User: The site on this bacterial methylated-DNA--[protein]-cysteine S-methyltransferase mixes positively charged arginines with polar groups and small hydrophobic patches. How does a minibinder complement such a surface?

Target: MDFAKIVLEHVSKIPCGKVLTYKELASATGRPRAYRAVGNALHHNPRPLEVPCHRVIKSDGRVGGYIYGSKKKIGLLRQEGIKIEHGRIRNFTK

Starting binder: SKEEEEALSMFYMYFLVYAEAKVDELEKAVKEGKDPRPLAREFSKALDIFLEFAKKNPPPPISVSEDQREDNKRFYEEARELAKKLAQ

Model: It has to balance charge pairing, hydrogen bonding and packing, mainly using helix 1, a loop and helix 3. All structures and outcomes here come from prediction, and real binding may differ.

User: What does E20Q do in the binder's helix 1?

Model: It is predicted to stabilize the complex. E20 forms a salt bridge with target R36 and hydrogen bonds to the backbone of R36 and A37, whereas neutral Q20 only rests against target R33. These contacts don't explain the gain. The change is kept, and each trial builds on the best design so far.

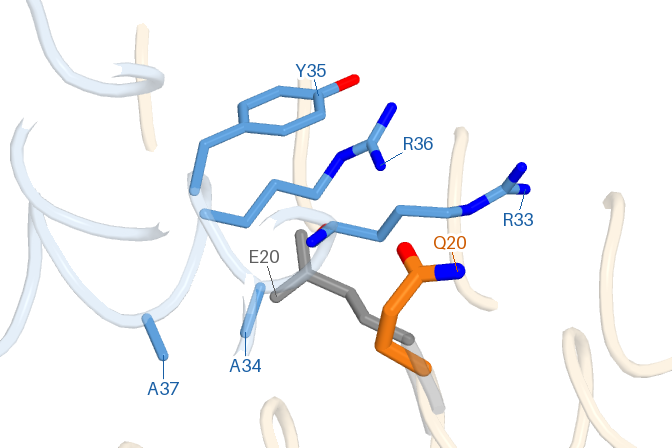
E20Q near target R33, R36 and A37, with the old side chain gray, the new one orange and target residues blue. Dashes in these pictures mark polar contacts in a single prediction; only those that persist from model to model count as bonds in the text.

User: And M10L, earlier in that helix?

Model: It is predicted to be neutral. Either side chain lies against target H44 with the same backbone hydrogen bond, so both hydrophobic shapes seem acceptable. M10 stays.

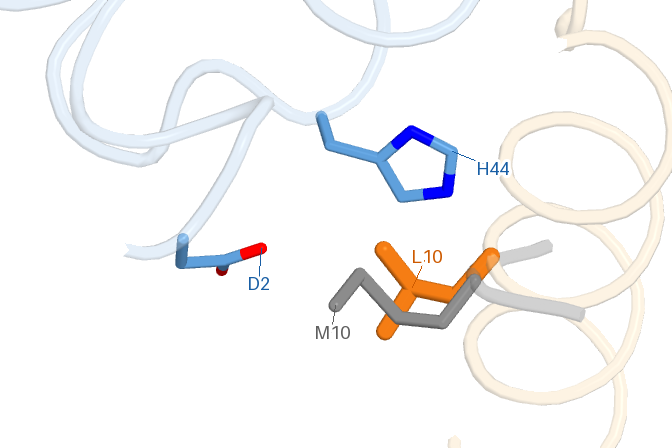
M10L beside target D2 and H44.

User: What about E27L, farther along?

Model: Predicted binding is sharply reduced. Leucine cannot replace the salt bridge from E27 to target R33, which may be why no reliable complex emerges. E27 stays.

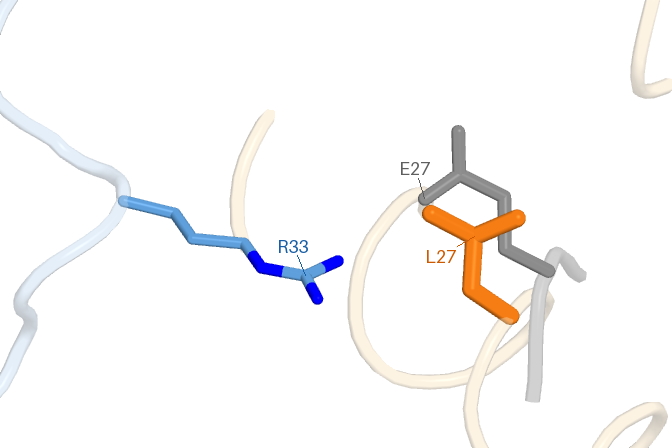
E27L beside target R33.

User: How does F75R fare in helix 3?

Model: It is strongly disfavored by the calculation, leaving the binder's placement uncertain. F75 lies against target R36, and arginine would probably trade that ring contact for repulsion between positive charges. It is dropped.

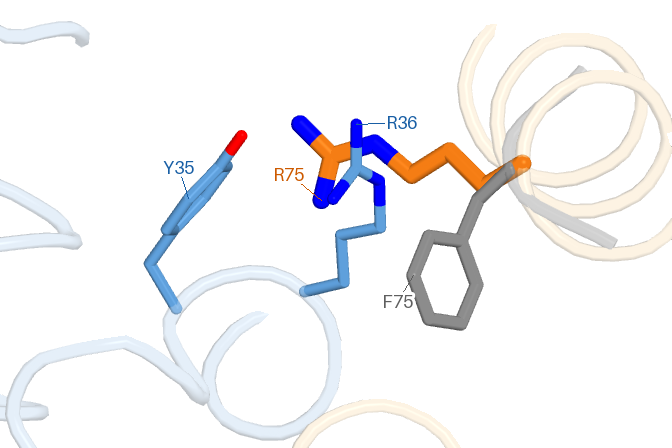
F75R laid onto the earlier pose, with target Y35 and R36.

User: Back in helix 1, what about M13L?

Model: It is predicted to be harmful. M13 nestles among target F3, A4, A37, N40 and A41. Leucine loses A4, suggesting that methionine's longer reach matters, even though binder Q68 gains a hydrogen bond to target H43. M13 stays.

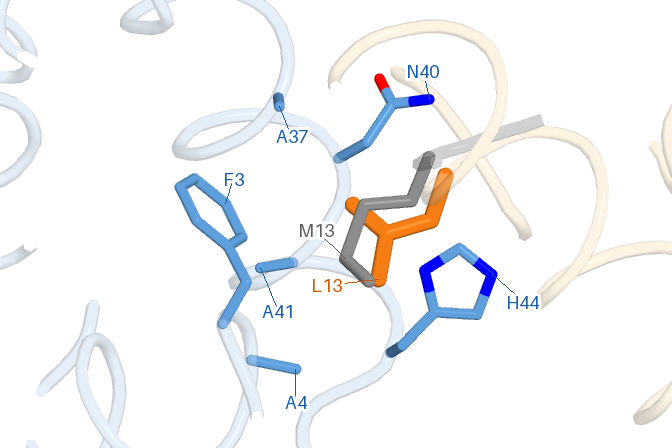
M13L among target F3, A4, A37, N40 and A41.

User: And L16V?

Model: The change is predicted to destabilize the complex severely, with no dependable arrangement found. L16 covers target R36 and A37. Valine is shorter and less suited to helices, and either could be responsible. L16 stays.

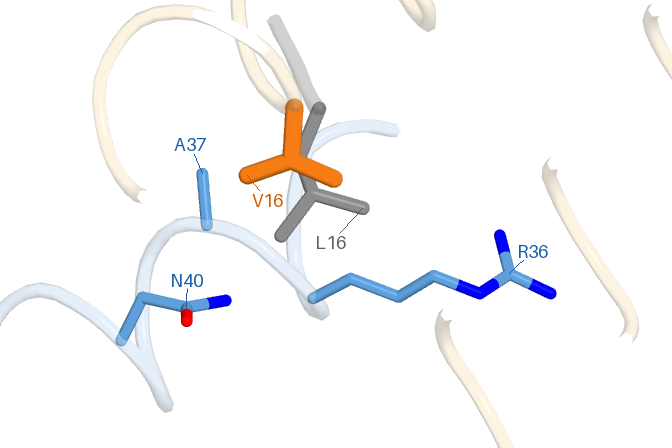
L16V near target R36, A37 and N40.

User: What happens with Y12F, Q20N and F75H together?

Model: They are predicted to be highly deleterious, and the pose becomes unreliable. Y12 only grazes target N40, Q20 meets target R33, and F75 meets target R36. The set removes a hydroxyl, shortens an amide side chain and makes a ring more polar, but the blame cannot be divided. None is kept.

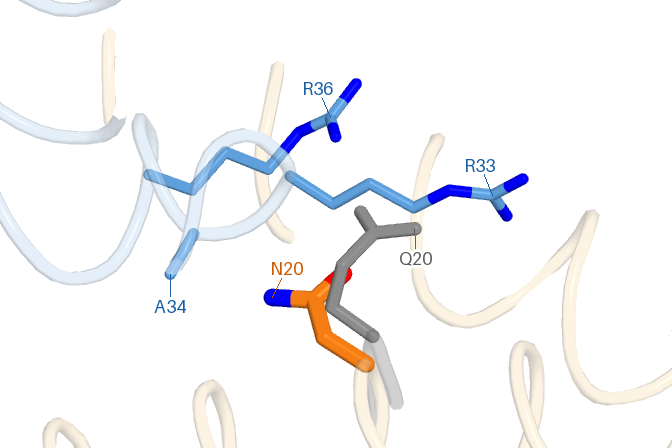
Q20N near target R33, A34 and R36.

User: What about V17Y in helix 1?

Model: The calculation strongly disfavors it and finds no convincing placement. V17 sits against target F3 and R31, where a large, rigid ring plausibly doesn't fit. It is discarded.

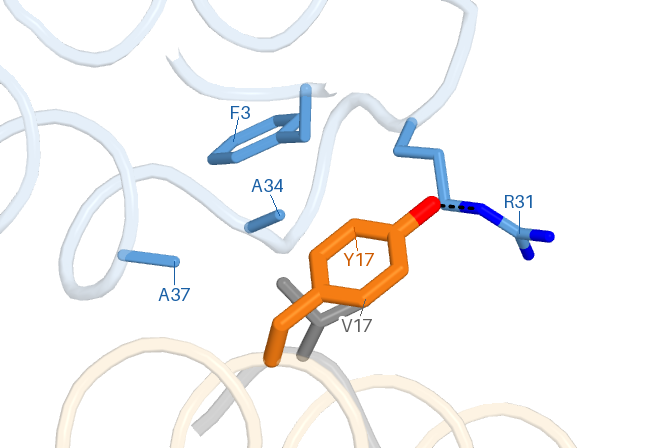
V17Y near target F3, R31, A34 and A37.

User: And Q20F?

Model: Predicted binding is greatly reduced, without a trustworthy structure. Phenylalanine may be too bulky or too nonpolar for the spot where glutamine meets target R33. Q20 stays.

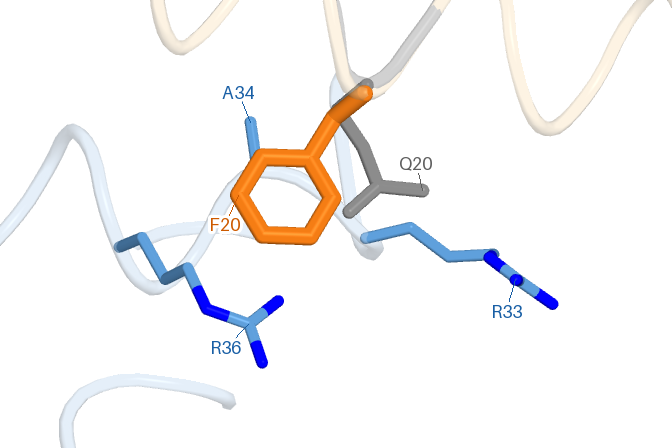
Q20F laid onto the earlier pose, with target R33, A34 and R36.

User: What does N72D do in helix 3?

Model: It is predicted to be deleterious. Both residues merely brush target R36 and N40, and the added charge forms no salt bridge. The contacts leave the loss unexplained. N72 stays.

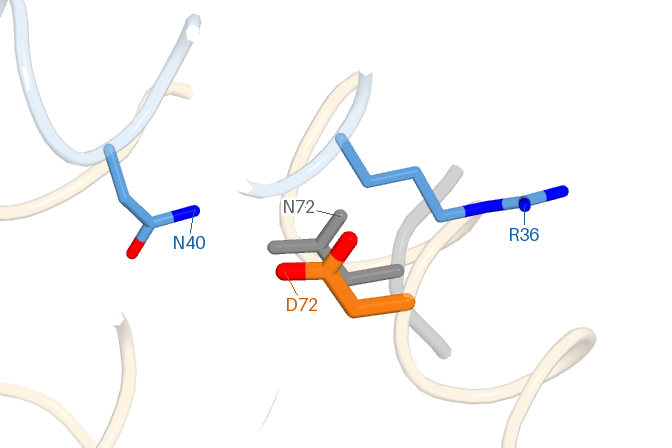
N72D near target R36 and N40.

User: How about Q20D?

Model: It is predicted to be very harmful, and no credible pose remains. A negative charge might seem to suit target R33, but aspartate is shorter than glutamine or glutamate and poorer in helices. Length probably matters more than charge here, and Q20 stays.

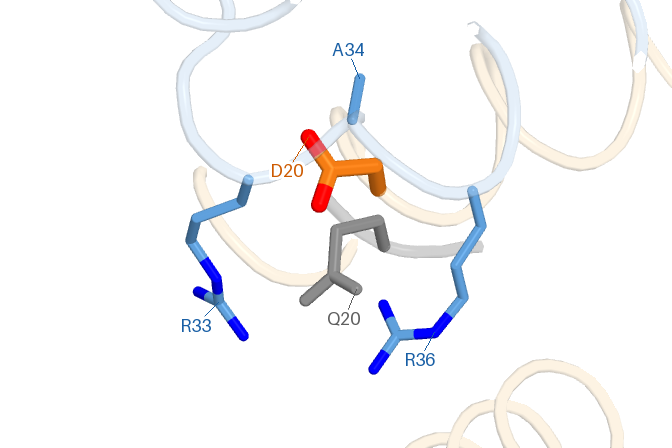
Q20D near target R33, A34 and R36.

User: And E27I?

Model: Predicted binding is again much reduced, with the placement in doubt. Like leucine, isoleucine cannot pair with the charge on target R33, which strengthens the inference that this salt bridge matters. E27 stays.

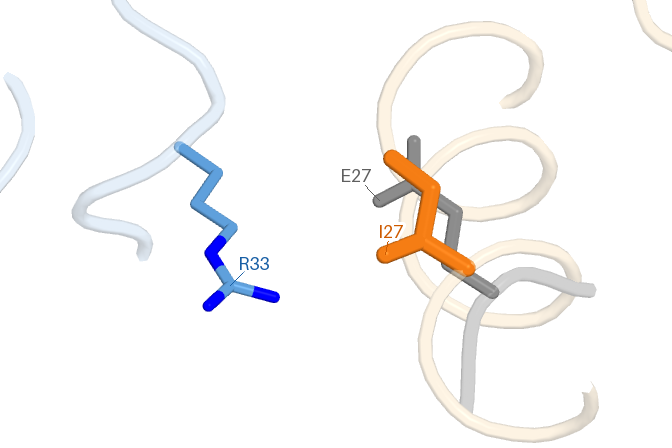
E27I beside target R33.

User: What about E6R and D24E in helix 1, with V64H in the loop?

Model: Together they are favored by the calculation. R6 leans on target H44, which E6 hardly reaches, and E24 preserves the salt bridge to target R33. V64 touches target N40, whereas H64 settles among target Y22, G39, L42, C53, G65 and Y66, hydrogen bonding to Y22 and the G65 backbone. Histidine offers both a flat surface and polar atoms, but no variant isolates its contribution. All three are carried forward.

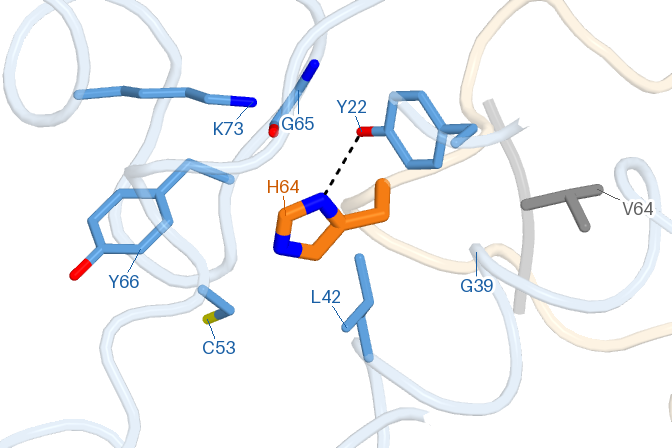
V64H near target Y22, G39, L42, C53, G65 and Y66, with the old binder laid onto the new pose.

User: How does D71W fare in helix 3?

Model: It is predicted to destabilize the complex. D71 forms a salt bridge with target R36, while tryptophan lies against target Y35 instead. The aromatic contact apparently doesn't repay the lost charge pair, so D71 stays.

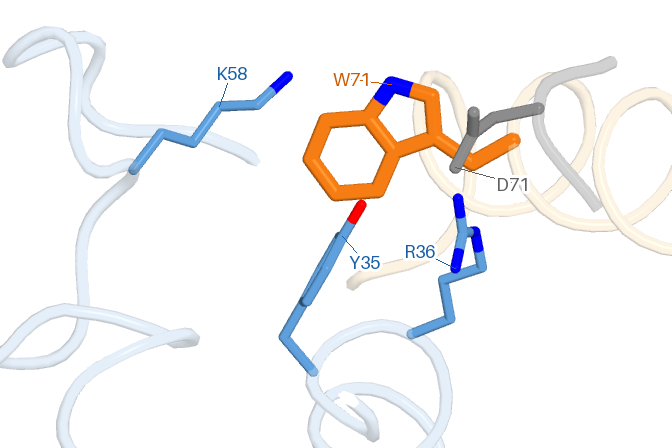
D71W near target Y35, R36 and K58.

User: And M13P?

Model: This is predicted to be severely harmful, yielding no reliable complex. Proline probably distorts helix 1 as well as giving up methionine's reach across target F3, A4, A37, N40 and A41. M13 stays.

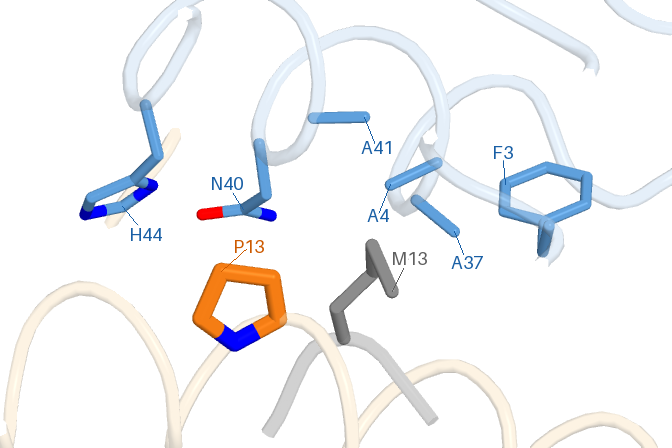
M13P among target F3, A4, A37, N40 and A41.

User: What does V17L do?

Model: Predicted binding is improved. V17 now touches only target F3, while leucine also reaches target A37, and its backbone hydrogen bonds to target R31. A little more length seems to fill the space without tyrosine's bulk. Elsewhere, binder D67 gains a hydrogen bond to the target G65 backbone, and binder H64 loses some contact with target Y22. L17 is kept.

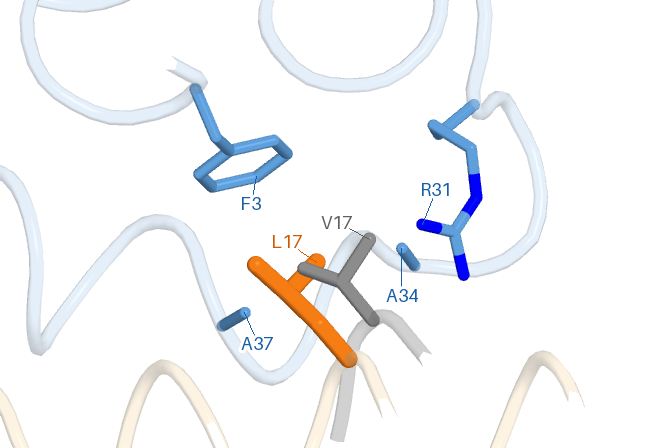
V17L near target F3, R31, A34 and A37.

User: What about A21L, one helical turn on?

Model: It is heavily disfavored by the calculation, and the pose is uncertain. A21 scarcely meets target R31. Leucine may crowd the site or the binder's own fold, though so faint a contact cannot settle the cause. A21 stays.

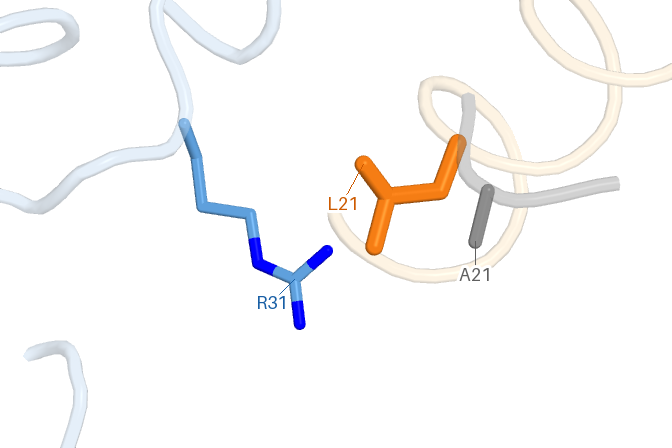
A21L beside target R31.

User: And S9N in helix 1?

Model: The change is predicted to be beneficial. S9 touches target H43 and bonds to target N40 through its own backbone. Asparagine's amide can both donate and accept hydrogen bonds, and here it engages the side chain and backbone of N40 while still touching H43, a plausible source of the gain. Binder H64 also shifts, trading its bond to target Y22 for one to the target R36 backbone. N9 is kept.

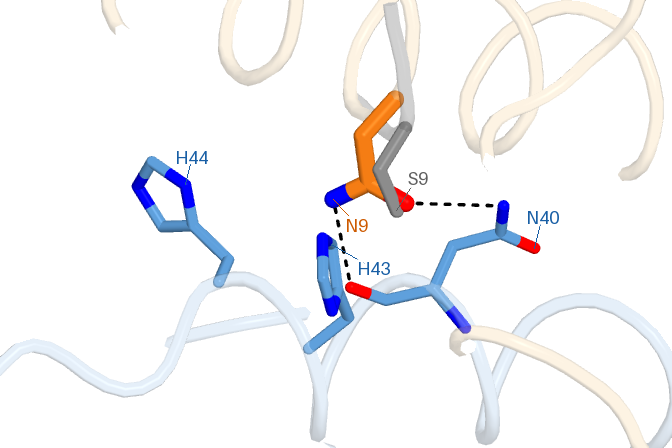
S9N near target N40, H43 and H44.

User: What happens with Y14F, S63R and F75N together?

Model: They are predicted to destabilize the complex greatly, leaving no dependable pose. Y14F removes the hydroxyl that bonds to target D2, S63R puts a long, charged side chain in the loop beside target H43, and F75N takes the ring off target R36. Any of these could be responsible, and none is kept.

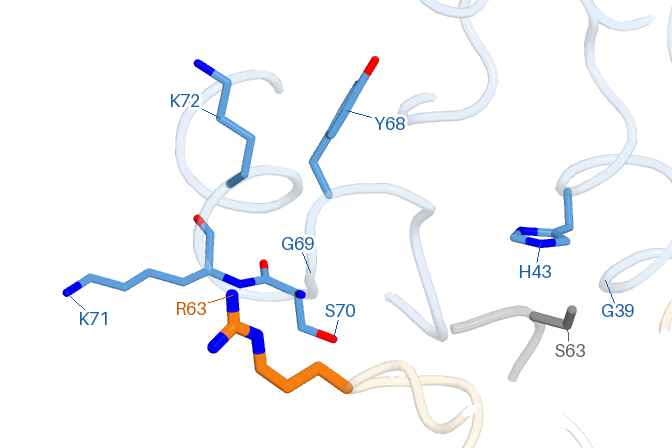
S63R laid onto the earlier pose, near target G39 and H43.

User: Which design is best overall?

Model: The one carrying E6R, S9N, V17L, E20Q, D24E and V64H. Its predicted binding is greatly improved over the start, and its interface is modelled with confidence.

Final binder: SKEEERALNMFYMYFLLYAQAKVEELEKAVKEGKDPRPLAREFSKALDIFLEFAKKNPPPPISHSEDQREDNKRFYEEARELAKKLAQ

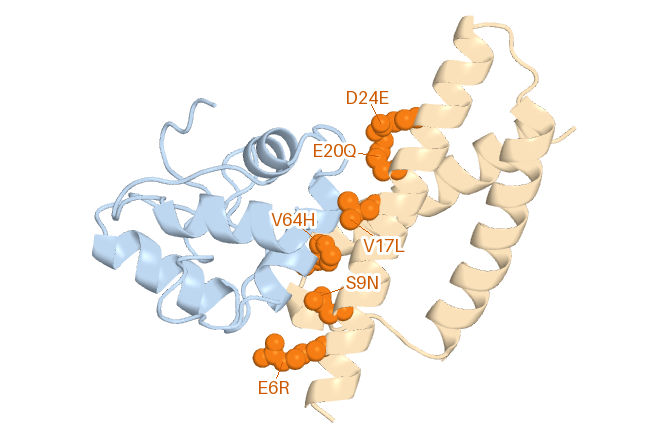
The final complex, with the target pale blue, the binder pale orange and side chains that differ from the start as orange spheres.

User: So what does this target want from a binder?

Model: The predictions favor a hydrophobic face on helix 1, with long, flexible M13 and leucines at 16 and 17 covering the target's patch around F3 and A37. Position 10 accepts methionine or leucine. Beside that face, they favor asparagine at 9 for hydrogen bonding to target N40, glutamine at 20, and small alanine at 21.

The target's arginines call for well-placed partners: binder E24 and E27 for R33, and binder D71 and the F75 ring for R36. The final model also pairs binder D67 with target K58 and R62, though that position is untested. Binder H64 is supported only as part of a combined change, and its contacts vary between models.

The predictions argue against hydrophobic replacements at 27 or 71, arginine at 75, leucine or proline at 13, valine at 16, aromatic bulk at 17 or 20, and leucine at 21. Acidic residues are not automatically helpful near arginines, since they are disfavored at both 20 and 72.